# Designing a minibinder for ribosomal protein bS20

A tyrosine sits among arginines and aliphatic side chains on a helical face of our target, small ribosomal subunit protein bS20 from an Acidobacteriota bacterium. Nearby runs a loop carrying valine, isoleucine and histidine. What should a binder offer such a surface?

Target sequence: MPNVKSAEKRMRQNVRRRSNNRRRRSEMRTEIKRFRQLLSDKKVDDARDVLKGVYSVIDRTAQHGVIHSNTAARYKSRLAKHLNESAS

Starting minibinder, 93 residues: SEERRRFLRELERFRVEQAGRIYAEGERELRRRVPRPTEAEINRVIDRIERRLDRILERYLARQGRPSSALDDFYYEVDQDEPGSQFRRALRQ

Predicted complex (target, then binder):
């Protein structure tokens, strides 16, 4: 009998966790898209200005366990590479 | 678009196949050298494998005549963490 209530609680927690993870990942992807759009539009100075904020969102996403810290480091490295390539 | 989604699924399938092979090799090698690897040692191996996978995908895209920017679409829109997560779980046991 206690196991049924515990299983139901775990299921509700899993649904909420998955929803929060999807939302956080979507927020991160939105900010990355904003950065990439600025570079695509040749607005390198604007892209440079928002990069620190994009890093912050990526780091927060990793802090919540949505992505691993290795993944966060790789994302930040690739964004910096794209900025440097555009800044020439 | 439907063409874009199909491409991302194709790329995901290819990456999963490559990651499966490379992570299995990496697990065997690390267990042989280090009986109880630290989190730092595990993360260093993951970082090396992930960089190798990036190069493999870039070559695959080049052979397809597609721009390297297509890798960025995949990179940020498709979850790639599962192979590394499986690797961590296997080594933490």
């Amino acid at each position: 009998m206690p196991n049924v209530k515990s299983a139901e609680k775990r299921m509700r927690q899993n649904v909420r966790r998955r929803s929060n993870n999807r939302r956080r990942r979507s927020e991160m992807r939105t900010e990355i898209k904003r950065f990439r759009q600025l570079l695509s539009d040749k607005k390198v100075d604007d892209a440079r200005d928002v990069l620190k904020g994009v890093y912050s969102v990526i780091d927060r996403t990793a802090q919540h366990g949505v992505i691993h810290s290795n993944t966060a480091a790789r994302y930040k490295s690739r964004l910096a590479k794209h900025l440097n390539e555009s800044a020439s | 678009s439907e063409e874009r989604r199909r491409f991302l699924r194709e790329l995901e399938r290819f990456r999963v196949e490559q990651a499966g092979r490379i992570y299995a090799e990496g697990e065997r090698e690390l267990r042989r050298r280090v009986p109880r690897p630290t989190e730092a040692e595990i993360n260093r191996v993951i970082d090396r494998i992930e960089r190798r996978l990036d190069r493999i995908l870039e070559r695959y895209l080049a052979r397809q005549g597609r721009p390297s920017s297509a890798l960025d679409d995949f990179y940020y829109e498709v979850d790639q963490d599962e192979p590394g997560s499986q690797f961590r779980r296997a080594l933490r046991q």

All structures and binding outcomes here are predicted by computation, and none is measured in an experiment. Each design makes substitutions in the best binder so far, called the reference, and is compared with it.

## The binder's third helix and the adjoining loop

Q: What happens with R15E in the first helix, plus D72E and Y76D in the third?

A: The design ranks far worse. In the reference, binder Y76 lies against target I32, R36, Y75 and L79, binder D72 engages target R78 and H82, and binder R15 sits near the like charge of target R74. The variant cannot be placed reliably, so its contacts are unknown, but added acid alone seems insufficient for this basic site.

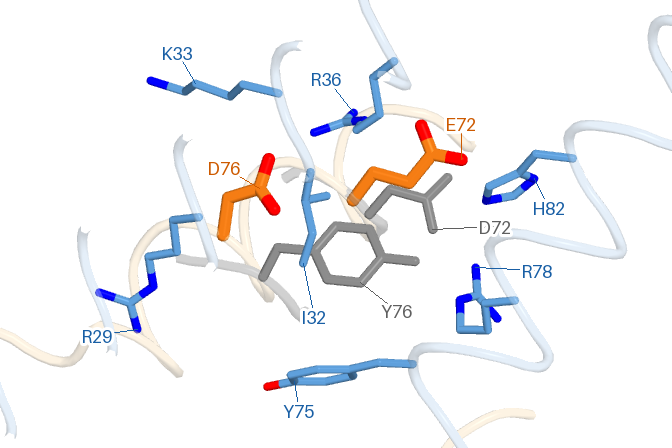
Y76D and D72E are overlaid on the reference pose near target I32, R36, Y75, R78 and H82, with old side chains gray, new ones orange and target residues blue. Each close-up shows one of several predicted models, with close polar atoms joined by dashes; the text goes by what most predictions agree on, which may be fewer bonds.

Q: How about D54E in the second helix, with D79T and D81E in the loop after the third?

A: The set is predicted to be tolerated, ranking about the same, and is not kept. Binder E54 reaches target R74 and R78 with salt bridges. Meanwhile, binder position 79 loses its bridge to target R25, and position 81 lets go of target H68 and T71. Gains and losses may cancel.

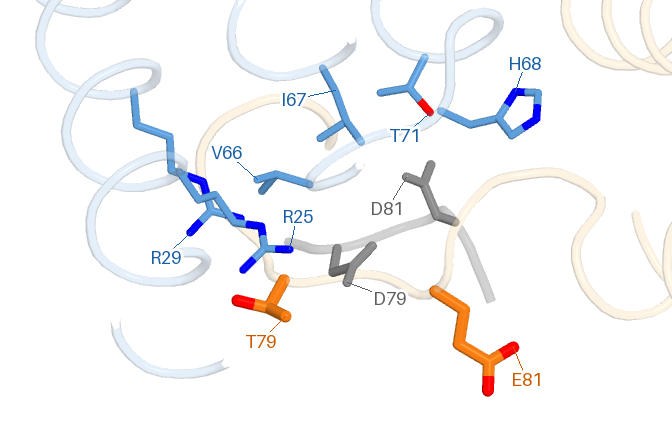
D81E and D79T are shown with target R25, R29, H68 and T71.

Q: Suppose we make V78A, D79E and Q80P, where the third helix runs into the loop?

A: This is expected to hurt. Binder E79 only grazes target R29, without the old bridge to target R25, and binder A78 has no lasting contact. Proline cannot replace the hydrogen bond from binder Q80 to target R74. Its rigid ring may also reshape the loop, where neighbouring contacts change.

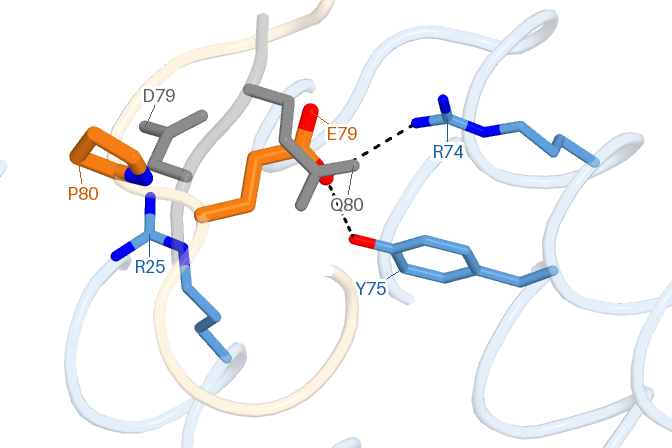
D79E and Q80P appear beside target R25, R74 and Y75.

Q: What if D72A, Y76Q and D81Y remove acids and move a tyrosine from helix to loop?

A: By the model, the design is far less likely to bind. It gives up the binder carboxylate paired with target R78, the ring beside target I32, and the aspartate bonded to target T71. No trustworthy arrangement emerges, so we cannot apportion the damage.

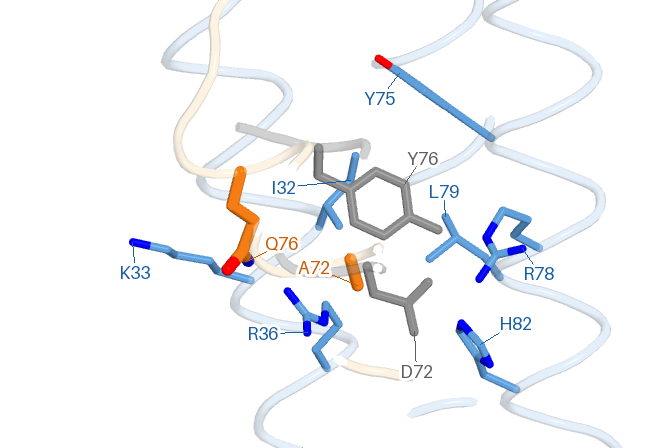
Y76Q and D72A are superimposed on the reference pose near target I32, R36, R78 and H82.

## Around target R74 and the H68 loop

Q: How does the binder fare with E50Q in the second helix, D79E in the loop and G84L in the fourth helix?

A: It ranks better and becomes the reference. Binder Q50 trades a salt bridge with target R74 for a hydrogen bond. Binder E79 leaves target R25, bridges to target R74 and hydrogen-bonds to target Y75. Binder L84 rests on target H68, where glycine had no stable contact. Since D79E also appears in a poorer design, its value may depend on its neighbours.

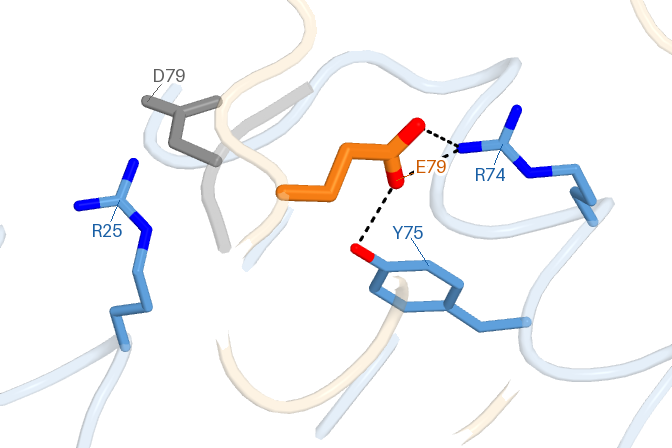
D79E is drawn with target R25, R74 and Y75.

Q: What do you expect from D47A and Y60E in the second helix, with S85F in the fourth?

A: Together they are predicted to be damaging. At binder position 85, a hydrogen bond to target H68 gives way to ring packing. Binder position 47 loses a faint contact with target N70, while position 60 stays out of contact. The bond from binder Q50 to target R74 also disappears, so lost polar contacts may contribute.

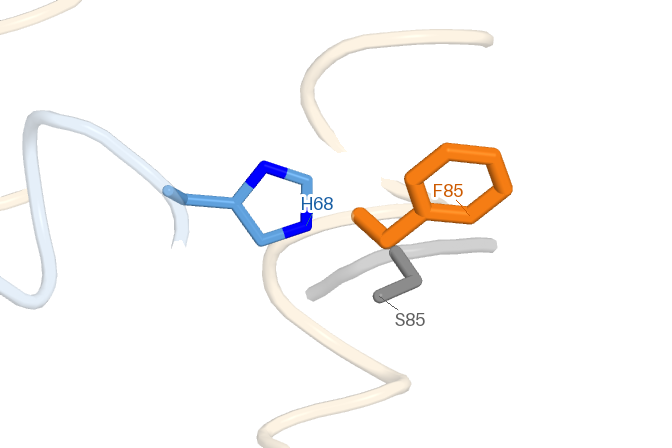
S85F is shown next to target H68.

Q: And D72N, Y76Q and E79D?

A: The design ranks far worse, and the model finds no dependable placement. Asparagine lacks the charge that paired with target R78, glutamine lacks the ring that met target I32 and L79, and aspartate has less reach toward target R74 and Y75. Any of these could matter.

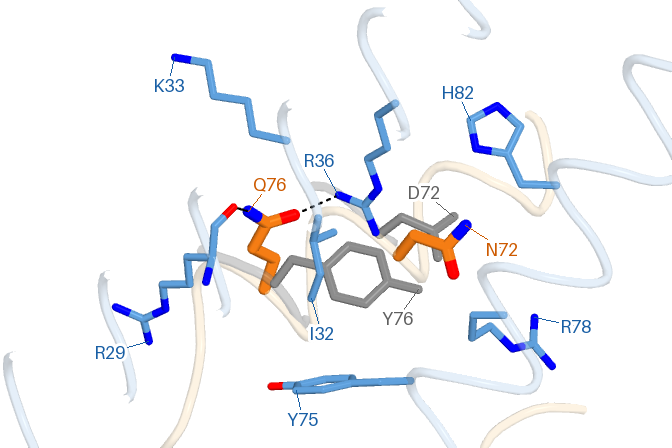
Y76Q and D72N appear with target I32, R36, Y75, R78 and H82.

Q: What follows from R15Y in the first helix, Q80D in the loop and S85F in the fourth helix?

A: This design is far more likely to bind, by the model, and all its substitutions are carried forward. Binder F85 replaces serine's hydrogen bond with packing across target V66, I67 and H68. Binder D81 gains contacts with that same loop, and binder E77 bridges to target R36.

Binder Y15 and D80 make no persistent contacts, but removing a positive charge near target R74 and adding a negative one may suit this basic surface. S85F was also in a poorer design, where its ring met only target H68, so the credit belongs to the combination.

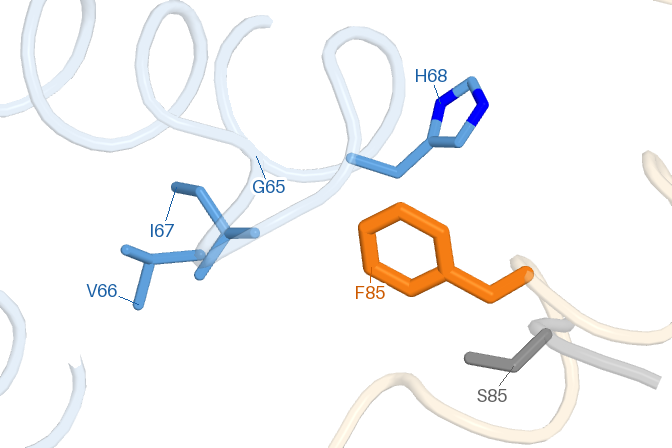
S85F is drawn beside target G65, V66, I67 and H68.

Q: Now consider G26A, V78A and R88V, in the first, third and fourth helices. Which way does the ranking move?

A: The design ranks worse. Binder R88 lay along target H68 and hydrogen-bonded to target N70, whereas the short valine merely brushes the histidine. That lost reach is a plausible cause, though the bridge from binder E77 to target R36 also goes. Binder A78 gains a backbone hydrogen bond with target R29, and binder A26 stays off the interface.

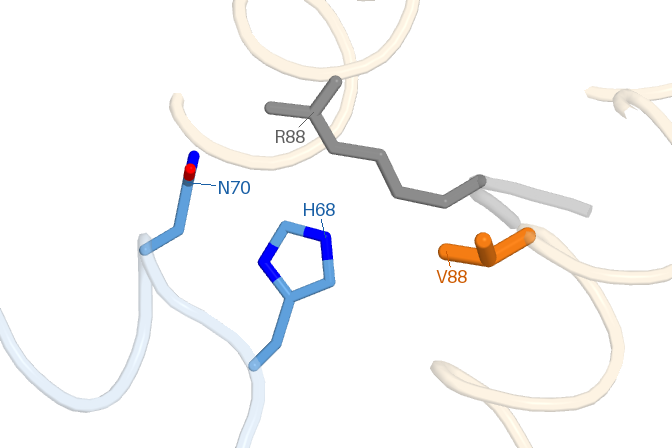
R88V is shown with target H68 and N70.

## The patch at target I32 and the flanking contacts

Q: What comes of N43K and Q50T in the second helix, together with Y76L?

A: They are expected to hurt a great deal. Binder L76 still touches target I32 and Y75 but misses target R36 and L79, suggesting that leucine cannot span the patch. Binder K43 loses the hydrogen bond to target N70, while binder T50 stays against target R74. The binder shifts, making new contacts around target R78.

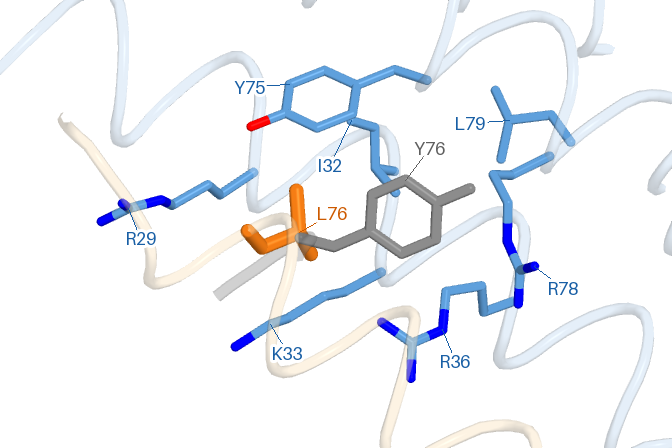
Y76L appears among target I32, R36, Y75 and L79.

Q: Each of I46V, E79D and F85W stays within a chemical family. What is their joint effect?

A: The model makes this design less likely to bind. Binder V46 preserves the second helix's contact with target N70. Binder D79 keeps the bridge to target R74 but loses hydrogen bonds to target R29 and Y75, and binder W85, though larger, no longer meets target V66. Length and shape seem to matter within a family.

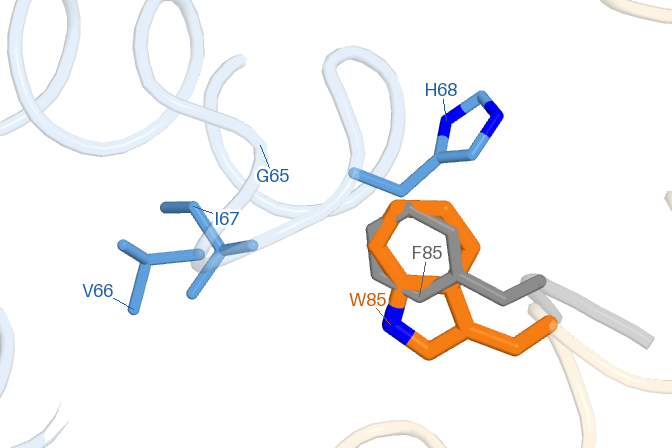
F85W is drawn with target V66, I67 and H68.

Q: Where do I46L, Y76F and L84T leave us?

A: With a design that ranks far worse. Binder F76 retains tyrosine's packing partners but lacks its hydroxyl, and the backbone hydrogen bond with target R29 is gone. Binder T84 still meets target H68. Binder L46 loosens from target N70, which loses bonds to binder N43 and R88 while gaining one to binder D47. These modest changes do not fully explain so large a drop.

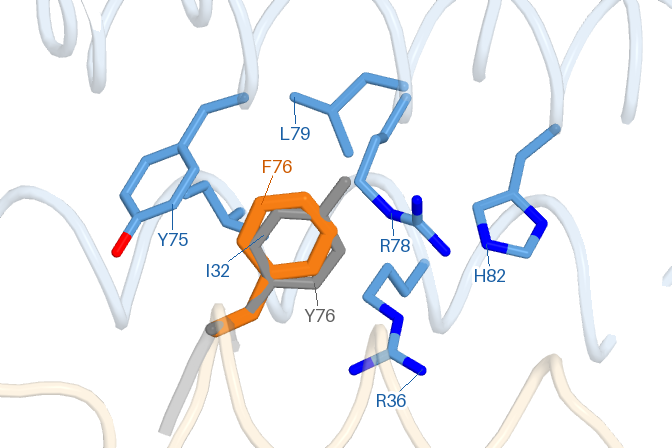
Y76F is shown beside target I32, R36, Y75 and L79.

Q: What if Y76F comes with D73N and L84F instead?

A: The set is predicted to be severely damaging. Binder N73 lacks the charge that paired with target R36, and binder F84 brings more bulk where leucine met target H68. The complex is too uncertain for new contacts to be read.

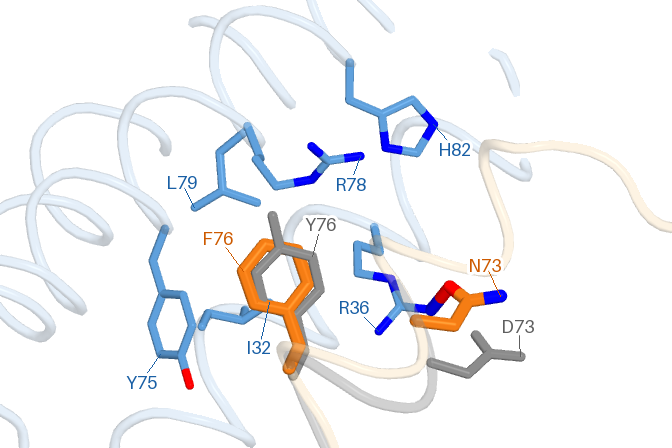
Y76F and D73N appear with target I32, R36, Y75 and L79.

Q: How does a flexible side chain, Y76M, do alongside E79D and F85W?

A: The design is far less likely to bind, by the model. Binder M76 lies against target R29, I32 and K33, abandoning target R36, Y75 and L79. Binder D79 turns from target R74 to R25 and R29, and binder W85 touches only target H68. Methionine may locate the helix less precisely than tyrosine, though its companions also featured in an earlier decline.

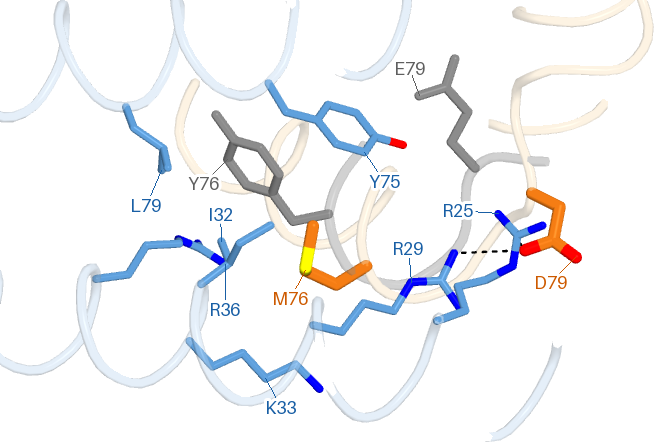
Y76M and E79D are drawn with target R25, R29, I32 and K33.

Q: What about Q50F, Y76D and E79D?

A: This combination is expected to hurt badly. Binder F50 adds target N70 to its contact with target R74, but binder D79 disengages. Binder D76 swaps the ring's broad packing for a salt bridge to target R36, while binder D73 and E77 lose theirs and binder D72 gains one. The acids may simply be competing for the same arginine.

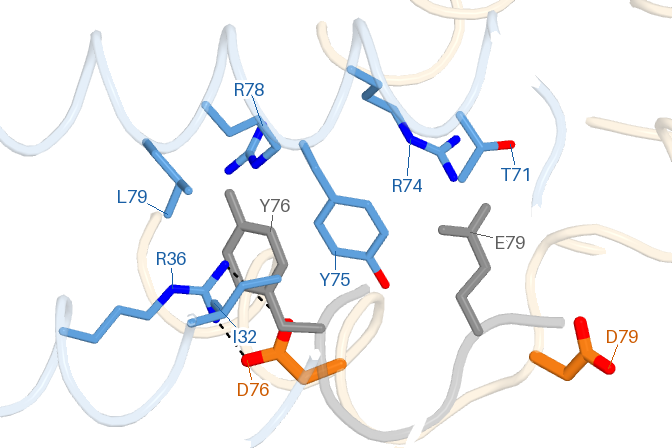
Y76D and E79D are shown with target I32, R36, R74 and Y75.

Q: What does a longer acid, Y76E, do with E41D and D54E in the second helix?

A: The design ranks far worse. Binder E76 touches target I32 and bridges to target R36, but loses target Y75 and L79, and binder E77 loses its own bridge. Binder E54 keeps the pairing with target R78, and binder position 41 remains out of contact. A charge pair appears to be poor compensation for the ring.

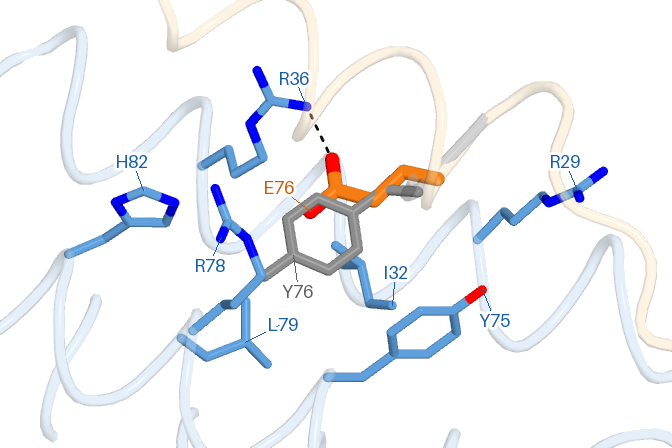
Y76E appears among target I32, R36, Y75 and L79.

## The whole interface

The best design combines E50Q, D79E and G84L with R15Y, Q80D and S85F. It ranks far better than the start, and its interface is predicted with confidence.

Final sequence: SEERRRFLRELERFYVEQAGRIYAEGERELRRRVPRPTEAEINRVIDRIQRRLDRILERYLARQGRPSSALDDFYYEVEDDEPLFQFRRALRQ

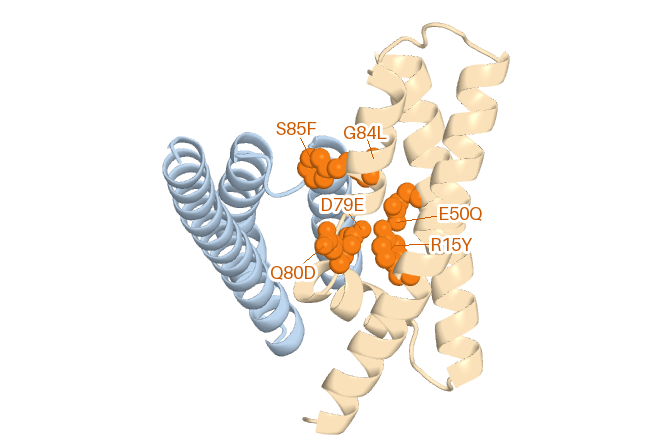
The final complex has the target in pale blue and the binder in pale orange, with side chains that differ from the start as orange spheres.

What does this target want? The predictions favor tyrosine at binder position 76, spanning target I32, R36, Y75 and L79. Every design that replaces it ranks far worse, even with phenylalanine, although none changes it alone.

Around that ring they favor well-placed acids: binder D54 and D72 for target R78, binder D73 and E77 for target R36, and the reach of binder E79 for target R74 and Y75, with neutral binder Q50 beside that arginine. At the target's V66 to H68 loop they favor nonpolar binder L84 and F85, supported by binder D81. Binder N43, I46 and R88 hold target N70 through hydrogen bonds and packing.

Because the substitutions come in groups, the cautions are inferences too. The predictions argue against positive charge at binder position 15, proline at 80, tryptophan at 85 and shortened side chains at 79 or 88, and most consistently against trading away the tyrosine at 76.